Researcher: The surface of methylglyoxal synthase from a Chloroflexota bacterium mixes greasy side chains with polar ones. How does a small binder cover the first kind without burying the second unpartnered?

The target is: MDAMESPKPLRIALISHDPQKQAMREWAVWNRGLLSRARICATGHTGKIVAEATGLEVRLLLPGPMGGDAQIAAMIAHKELDLVVFFWDPLGTQPHAADVRSLIRLAVLHDVAIACNRRTADLLVTSTMLGETGGVPASPIA

The starting minibinder, 83 residues long, is: SGSKTPEAIREFENLRREAQALSPDPRVAANFARAVDGLRAGVEDDYPLTRDVVRRVLQAQGLLALFTDAAVDRLIVAAKSYS

This is the structural model for those sequences.
């Protein structure tokens, strides 16, 4: 493969609440071909499940309870991500689960694509437009 | 044998107060509580609490600059003793 002609790999973060980890596994397996051309990071448990199921290289962040969600939030704020796939549990009341509102707010603020269900994640990962705007800083203060 | 939980709680409080003495930021106490919760969750899951892991947990909460290596070691001992 000619590295001078290859597009930059998409930078994708994966995070899921516990009840959604099987859905994340299935989604990653279904999209393995597209994900093989991306740079993937994930919170620790999510990342292990995806790496085991797909054989892909996944950069493991801290587990969510240990602060992996805060690591993703920082990456969003620093414009280090093109896509966040965050399968959160709409039925959960866990007080210490990943902060859904905070991650979504940061993705909105920094114009980072975020998918919170399989249908949206499928649409985004197959889109040719995703890579065209990925990684470009957009500072509302500058 | 016997639980070390009361000793761990006192040590978390000592470390929190030491961090608060080093920073005027009013969020230090809440951020430290989140870091401690994360370390305790890690112990419950048998996640290895090395110095590097604990530094990453502290950094994720914006606290790393407030903790010497000795304070990190105390935090590791306290987190392991809580269980």
């Amino acid at each position: 493969m000619d590295a001078m002609e290859s597009p930059k790999p998409l930078r994708i973060a994966l995070i899921s609440h516990d009840p959604q980890k099987q859905a994340m596994r299935e989604w990653a397996v279904w999209n393995r071909g597209l994900l093989s051309r991306a740079r993937i990071c994930a919170t620790g448990h999510t990342g292990k499940i995806v790496a085991e199921a797909t054989g892909l290289e996944v950069r493991l962040l801290l587990p969510g309870p240990m602060g992996g969600d805060a690591q993703i939030a920082a990456m969003i704020a620093h414009k280090e991500l093109d896509l966040v796939v965050f399968f959160w549990d709409p039925l959960g009341t866990q007080p210490h689960a990943a902060d859904v509102r905070s991650l979504i707010r940061l993705a909105v603020l920094h114009d980072v694509a975020i998918a919170c269900n399989r249908r949206t994640a499928d649409l985004l990962v197959t889109s040719t437009m995703l890579g065209e705007t990925g990684g470009v800083p957009a500072s509302p203060i500058a | 044998s016997g639980s070390k939980t009361p000793e761990a709680i006192r040590e978390f409080e000592n470390l929190r107060r030491e961090a608060q003495a080093l920073s005027p930021d009013p969020r230090v106490a809440a951020n430290f509580a989140r870091a401690v919760d994360g370390l305790r969750a890690g112990v419950e899951d048998d996640y290895p609490l090395t110095r590097d892991v604990v530094r990453r947990v502290l950094q994720a909460q914006g606290l790393l600059a407030l903790f010497t290596d000795a304070a990190v070691d105390r935090l590791i001992v306290a987190a392991k003793s809580y269980s």

Modeller: It has to match shape and chemistry together. All structures and binding changes here come from computation, with nothing measured at the bench. The starting binder has no reliably placed binding mode, and it is our reference until a variant outranks it.

Researcher: What does P48E+A60T do, in a binder loop and helix 3?

Modeller: The variant ranks lower. It trades a rigid proline for an acid and enlarges an alanine, but neither design docks convincingly, so contacts cannot explain the drop.

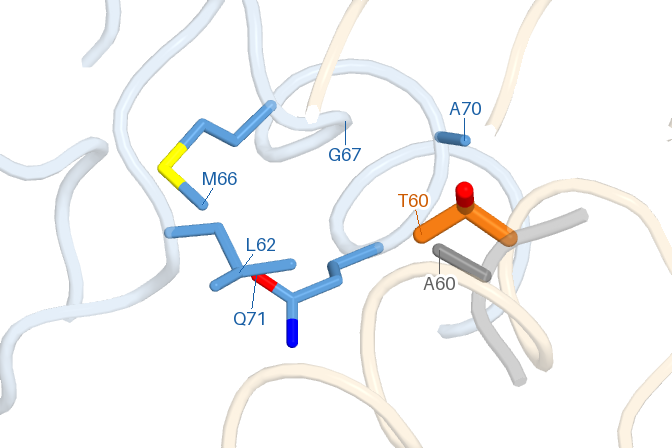
A60T near target L62, M66, G67, A70 and Q71, with the old side chain gray, the new one orange and target residues blue. Dashes in these pictures mark polar contacts in a single prediction; some don't hold up in repeat predictions, and the text doesn't count them.

Researcher: And D45N+L49G, in helix 2 and the following loop?

Modeller: Computed binding goes down. A charge and a hydrophobic side chain disappear together, and with the placement still uncertain, neither can be singled out.

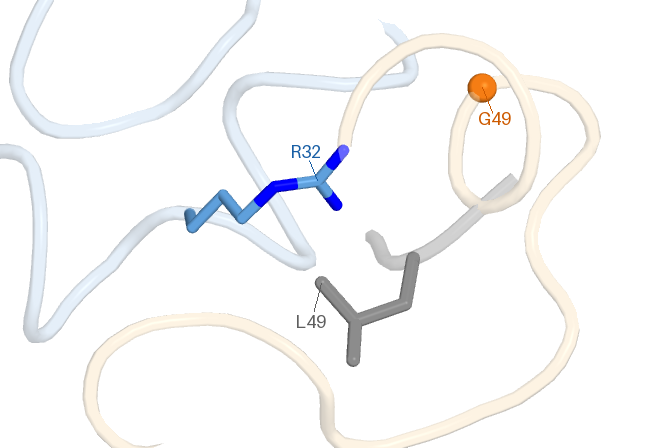
L49G near target R32, with the old binder laid onto the new pose.

Researcher: What about V57W, in helix 3?

Modeller: It is predicted to be deleterious. Tryptophan offers far more nonpolar surface than valine, yet no dependable interface forms.

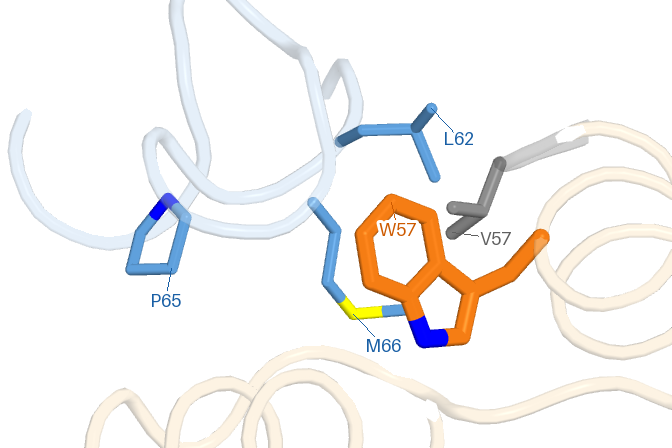
V57W with target L62, P65 and M66.

Researcher: R56E reverses a charge on that helix. What happens?

Modeller: Computed binding goes up sharply, and this becomes the reference. The binder now has a defined position, with E56 resting against the target's L62 and Q71 and hydrogen bonding to Q71. Glutamate probably suits this spot because its methylenes can lie against leucine while its carboxylate accepts a hydrogen bond from the glutamine amide. Arginine is longer and can only donate.

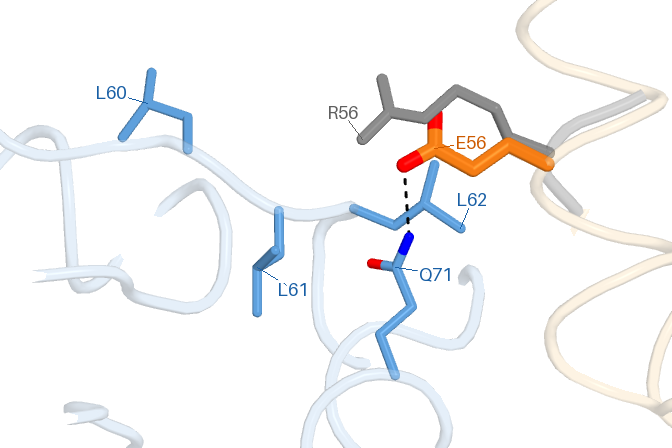
R56E with target L60, L61, L62 and Q71.

Researcher: How does Q20E+Q61R compare, in helices 1 and 3?

Modeller: It ranks higher, and both mutations are carried forward. Position 20 has no lasting target contact before or after. Q61 only grazed the target's A70, whereas R61 also brushes G67 and D69. A positive charge near that aspartate may help, though the mutations are not tested separately.

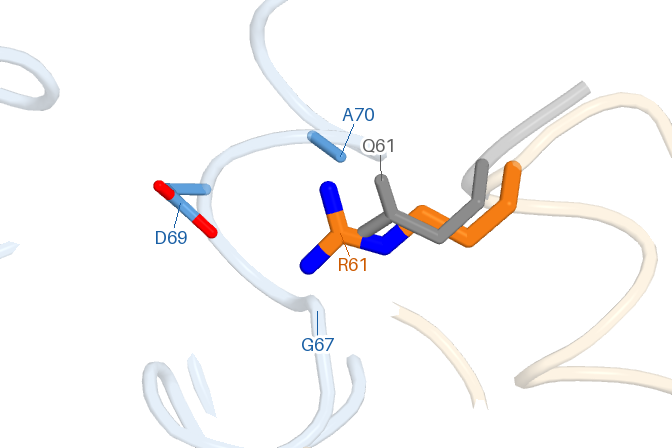
Q61R with target G67, D69 and A70.

Researcher: What comes of E56Q+A60I, both in helix 3?

Modeller: This pair ranks far lower. Q56 keeps the contact with target L62 and the hydrogen bond to Q71, but no longer packs against Q71. A60 lightly touched the target's L62, G67, A70 and Q71, while I60 presses on G67 and Q71. Lost charge, added bulk or both could be responsible.

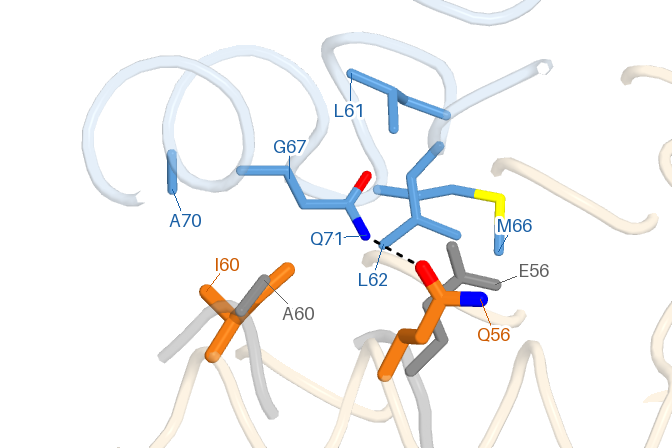
E56Q+A60I with target L62, G67, A70 and Q71.

Researcher: And E56I alone?

Modeller: Computed binding falls steeply. Isoleucine still meets target L62 but loses both the packing and the hydrogen bond with Q71. Covering the leucine appears insufficient without a polar tip for the glutamine.

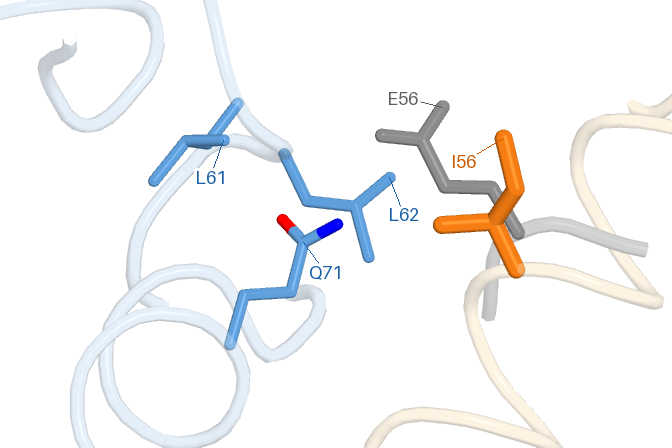
E56I with target L61, L62 and Q71.

Researcher: What does A60D do?

Modeller: It is predicted to be strongly deleterious. Alanine's light contacts give way to an uncertain placement of the whole binder. Aspartate would put a larger, charged group beside target L62 and G67, probably with little room or water to accommodate it.

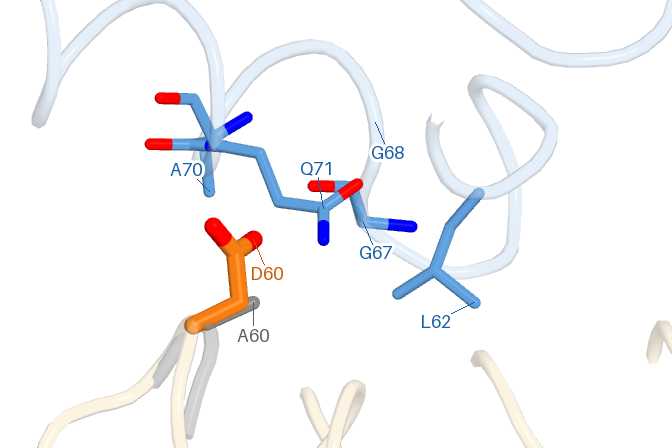
A60D laid onto the earlier design's pose, with target L62, G67, A70 and Q71.

Researcher: What about G38I+V57M, in helices 2 and 3?

Modeller: The variant ranks much lower, and its docking is unreliable. In the reference, G38 skims the target's P65 and M66, and V57 sits against L62. Both replacements are larger and could spoil a close fit, but their effects cannot be separated.

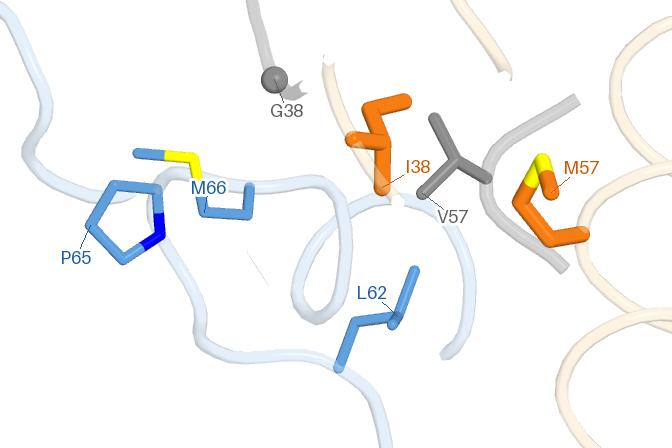
G38I+V57M with target L62, P65 and M66.

Researcher: And Y47L+L49M, in the loop after helix 2?

Modeller: Computed binding drops a long way. Y47 lay against the target's P63 and M66, with L49 just reaching M66, and now no clear binding mode remains. Aromatic rings pair well with proline and methionine, so losing the ring is a plausible cause, although L49M may contribute.

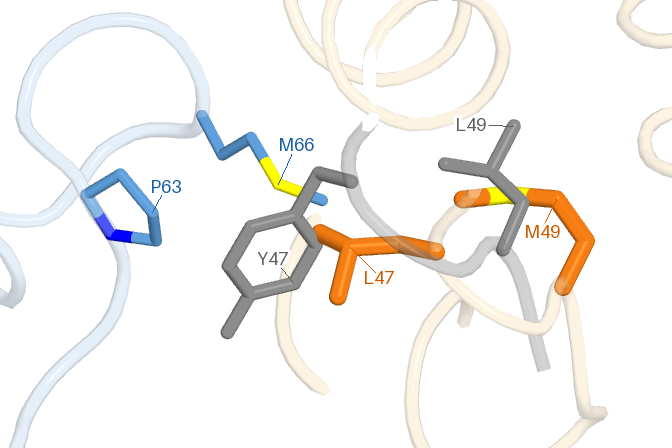
Y47L+L49M with target P63 and M66.

Researcher: How does V53Q fare, in helix 3?

Modeller: It ranks far below the reference. Valine made light contact with target L62 and M66, and glutamine holds no steady contact. An amide seems a poor match for those nonpolar neighbours.

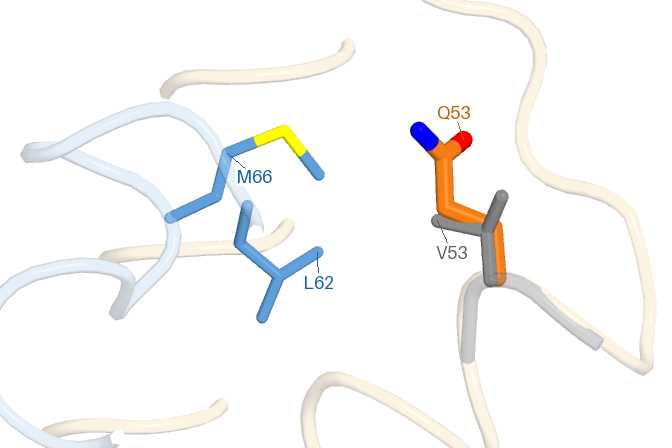
V53Q with target L62 and M66.

Researcher: What happens with R61L?

Modeller: The prediction is strongly deleterious. Leucine still grazes target A70 but loses G67 and D69. Elsewhere, binder R34 gains a salt bridge to target D99 and binder V57 packs against target M66, yet these do not compensate.

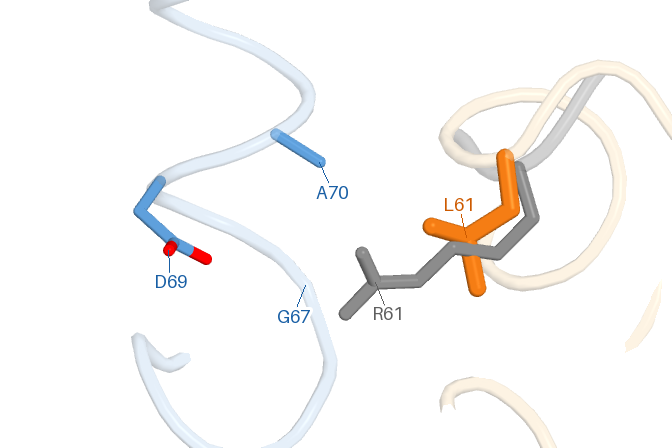
R61L with target G67, D69 and A70.

Researcher: And R61I?

Modeller: Computed binding again goes down sharply. Isoleucine keeps none of arginine's contacts, although binder V57 again gains target M66. Together, these variants suggest that arginine's reach or charge matters near target D69, however light the contact.

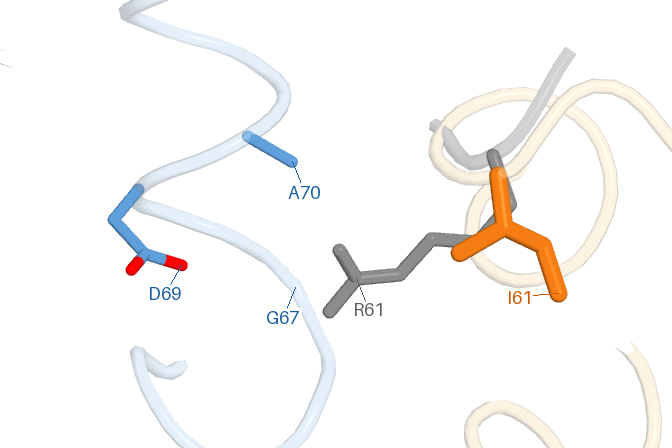
R61I with target G67, D69 and A70.

Researcher: What about A60M?

Modeller: It ranks much lower, and the binder loses its defined position. Methionine is uncharged and flexible, so this points to size as a problem where alanine approached target G67, A70 and Q71.

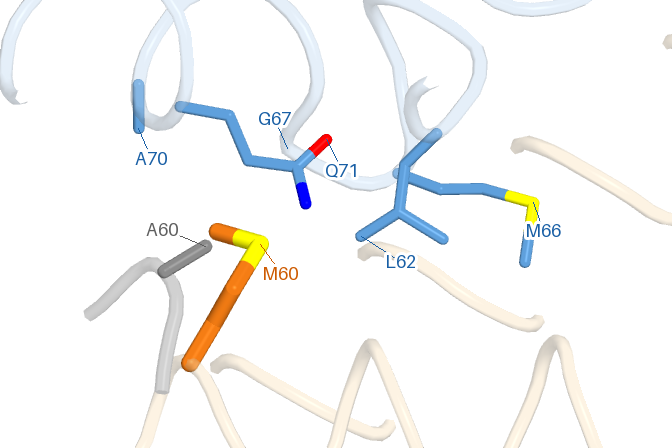
A60M with target L62, G67, A70 and Q71.

Researcher: What does T5S+D45E do, near the N-terminus and in helix 2?

Modeller: It is predicted to be beneficial and becomes the reference. Position 5 makes no lasting contact either way. D45 had none either, but E45 hydrogen bonds to the target's H45, and binder A41 now settles against target P65. Glutamate's extra methylene plausibly brings the carboxylate within reach of the histidine, though a role for T5S is not excluded.

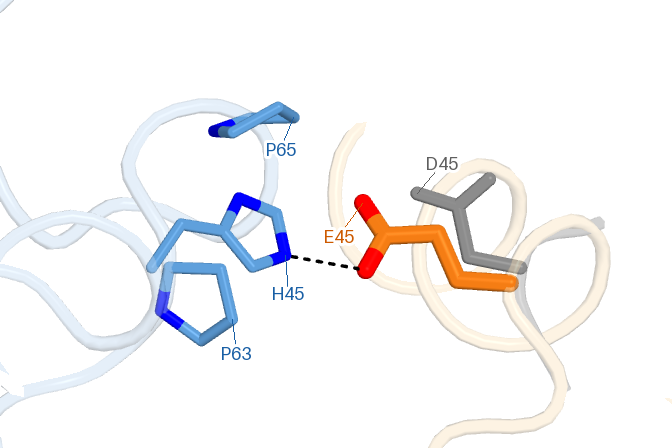
D45E with target H45, P63 and P65.

Researcher: And G42A+Y47R, in helix 2 and the following loop?

Modeller: Computed binding goes down heavily, with no trustworthy placement left. G42 lay just against target M66, where a methyl might crowd it, and arginine replaces the ring that covered target P63 and M66. Either mutation could account for the loss.

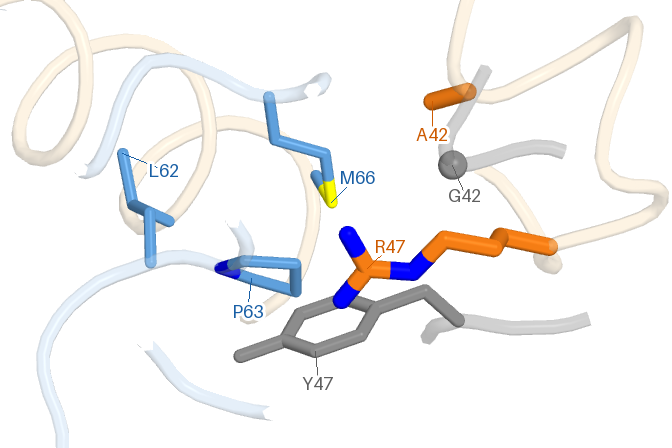
G42A+Y47R laid onto the earlier design's pose, with target L62, P63 and M66.

Researcher: How about K4F, in the N-terminal loop?

Modeller: It is predicted to be roughly neutral, so the reference stays. Neither lysine nor phenylalanine engages the target, leaving the new ring without a partner there.

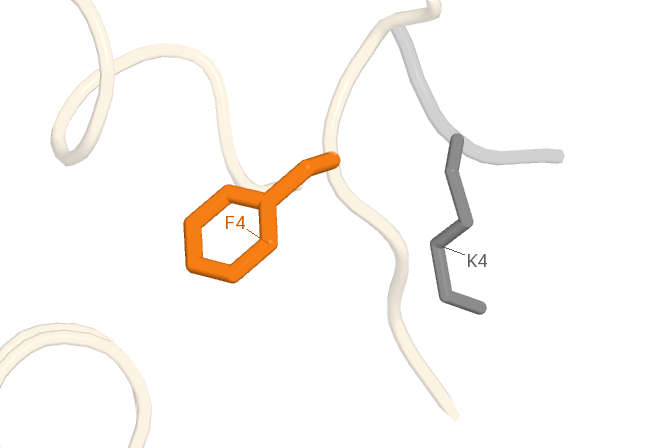
K4F, with no target residue close enough to draw.

Researcher: And L64A, in the loop after helix 3?

Modeller: Computed binding is essentially unchanged, and the mutation is not kept. Neither side chain holds a contact with the target, so trimming it takes nothing from the interface.

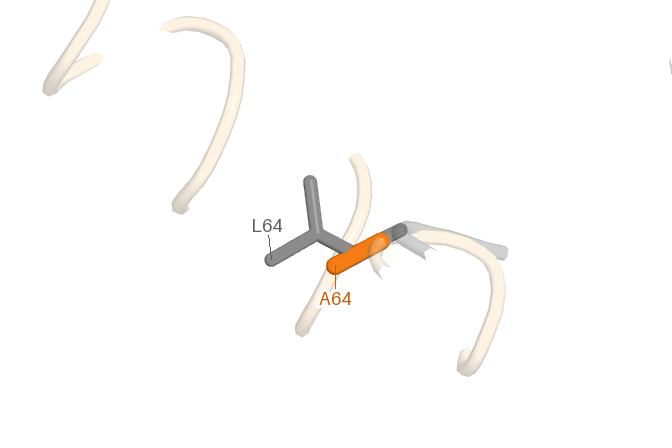
L64A, with no target residue within drawing range.

Researcher: What does A60L do?

Modeller: The variant ranks far lower. Alanine's slight contacts with target G67, A70 and Q71 are lost along with any reliable docking. Every replacement at this position is larger, and every variant carrying one ranks lower, which suggests a tight space.

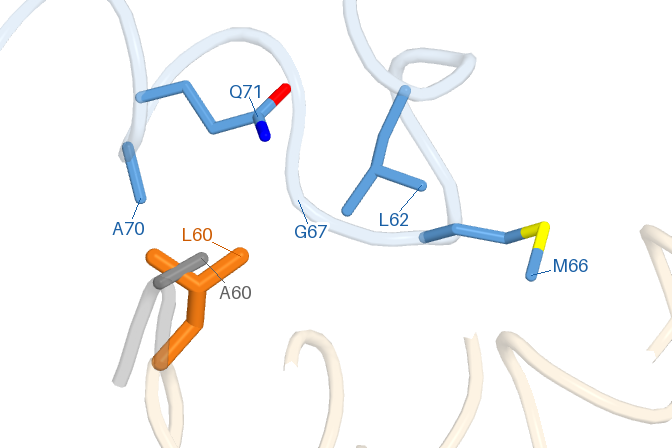
A60L with target L62, G67, A70 and Q71.

Researcher: Which design comes out best overall?

Modeller: The one carrying T5S+Q20E+D45E+R56E+Q61R. It ranks far above the start, and its interface is confidently predicted.

Its sequence is: SGSKSPEAIREFENLRREAEALSPDPRVAANFARAVDGLRAGVEEDYPLTRDVVREVLQARGLLALFTDAAVDRLIVAAKSYS

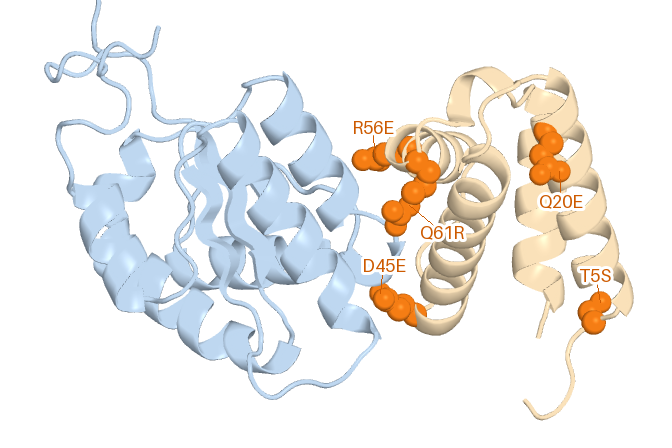
The whole final complex, with the target pale blue, the binder pale orange and side chains that differ from the start as orange spheres.

Researcher: So what does this target want from a binder?

Modeller: The predictions favor nonpolar cover for the target's L62, P63, P65 and M66, with polar partners alongside. On the binder, that means glutamate at 56 to lie against target L62 and hydrogen bond to Q71, valine at 57 against L62, and alanine at 41 against P65. Tyrosine at 47 covers target P63 and M66, and glutamate at 45 reaches target H45, though both are changed only in paired mutations. The predictions also favor arginine at 61, near target D69, and a small nonpolar side chain at 53.

They argue against anything larger than alanine at 60, a purely hydrophobic residue at 56 or 61, and a polar amide at 53. More tentatively, they favor leaving the glycines at 38 and 42 alone. Extra hydrophobic bulk brings no predicted benefit in these variants, and close fit with well-placed polar groups appears to matter more.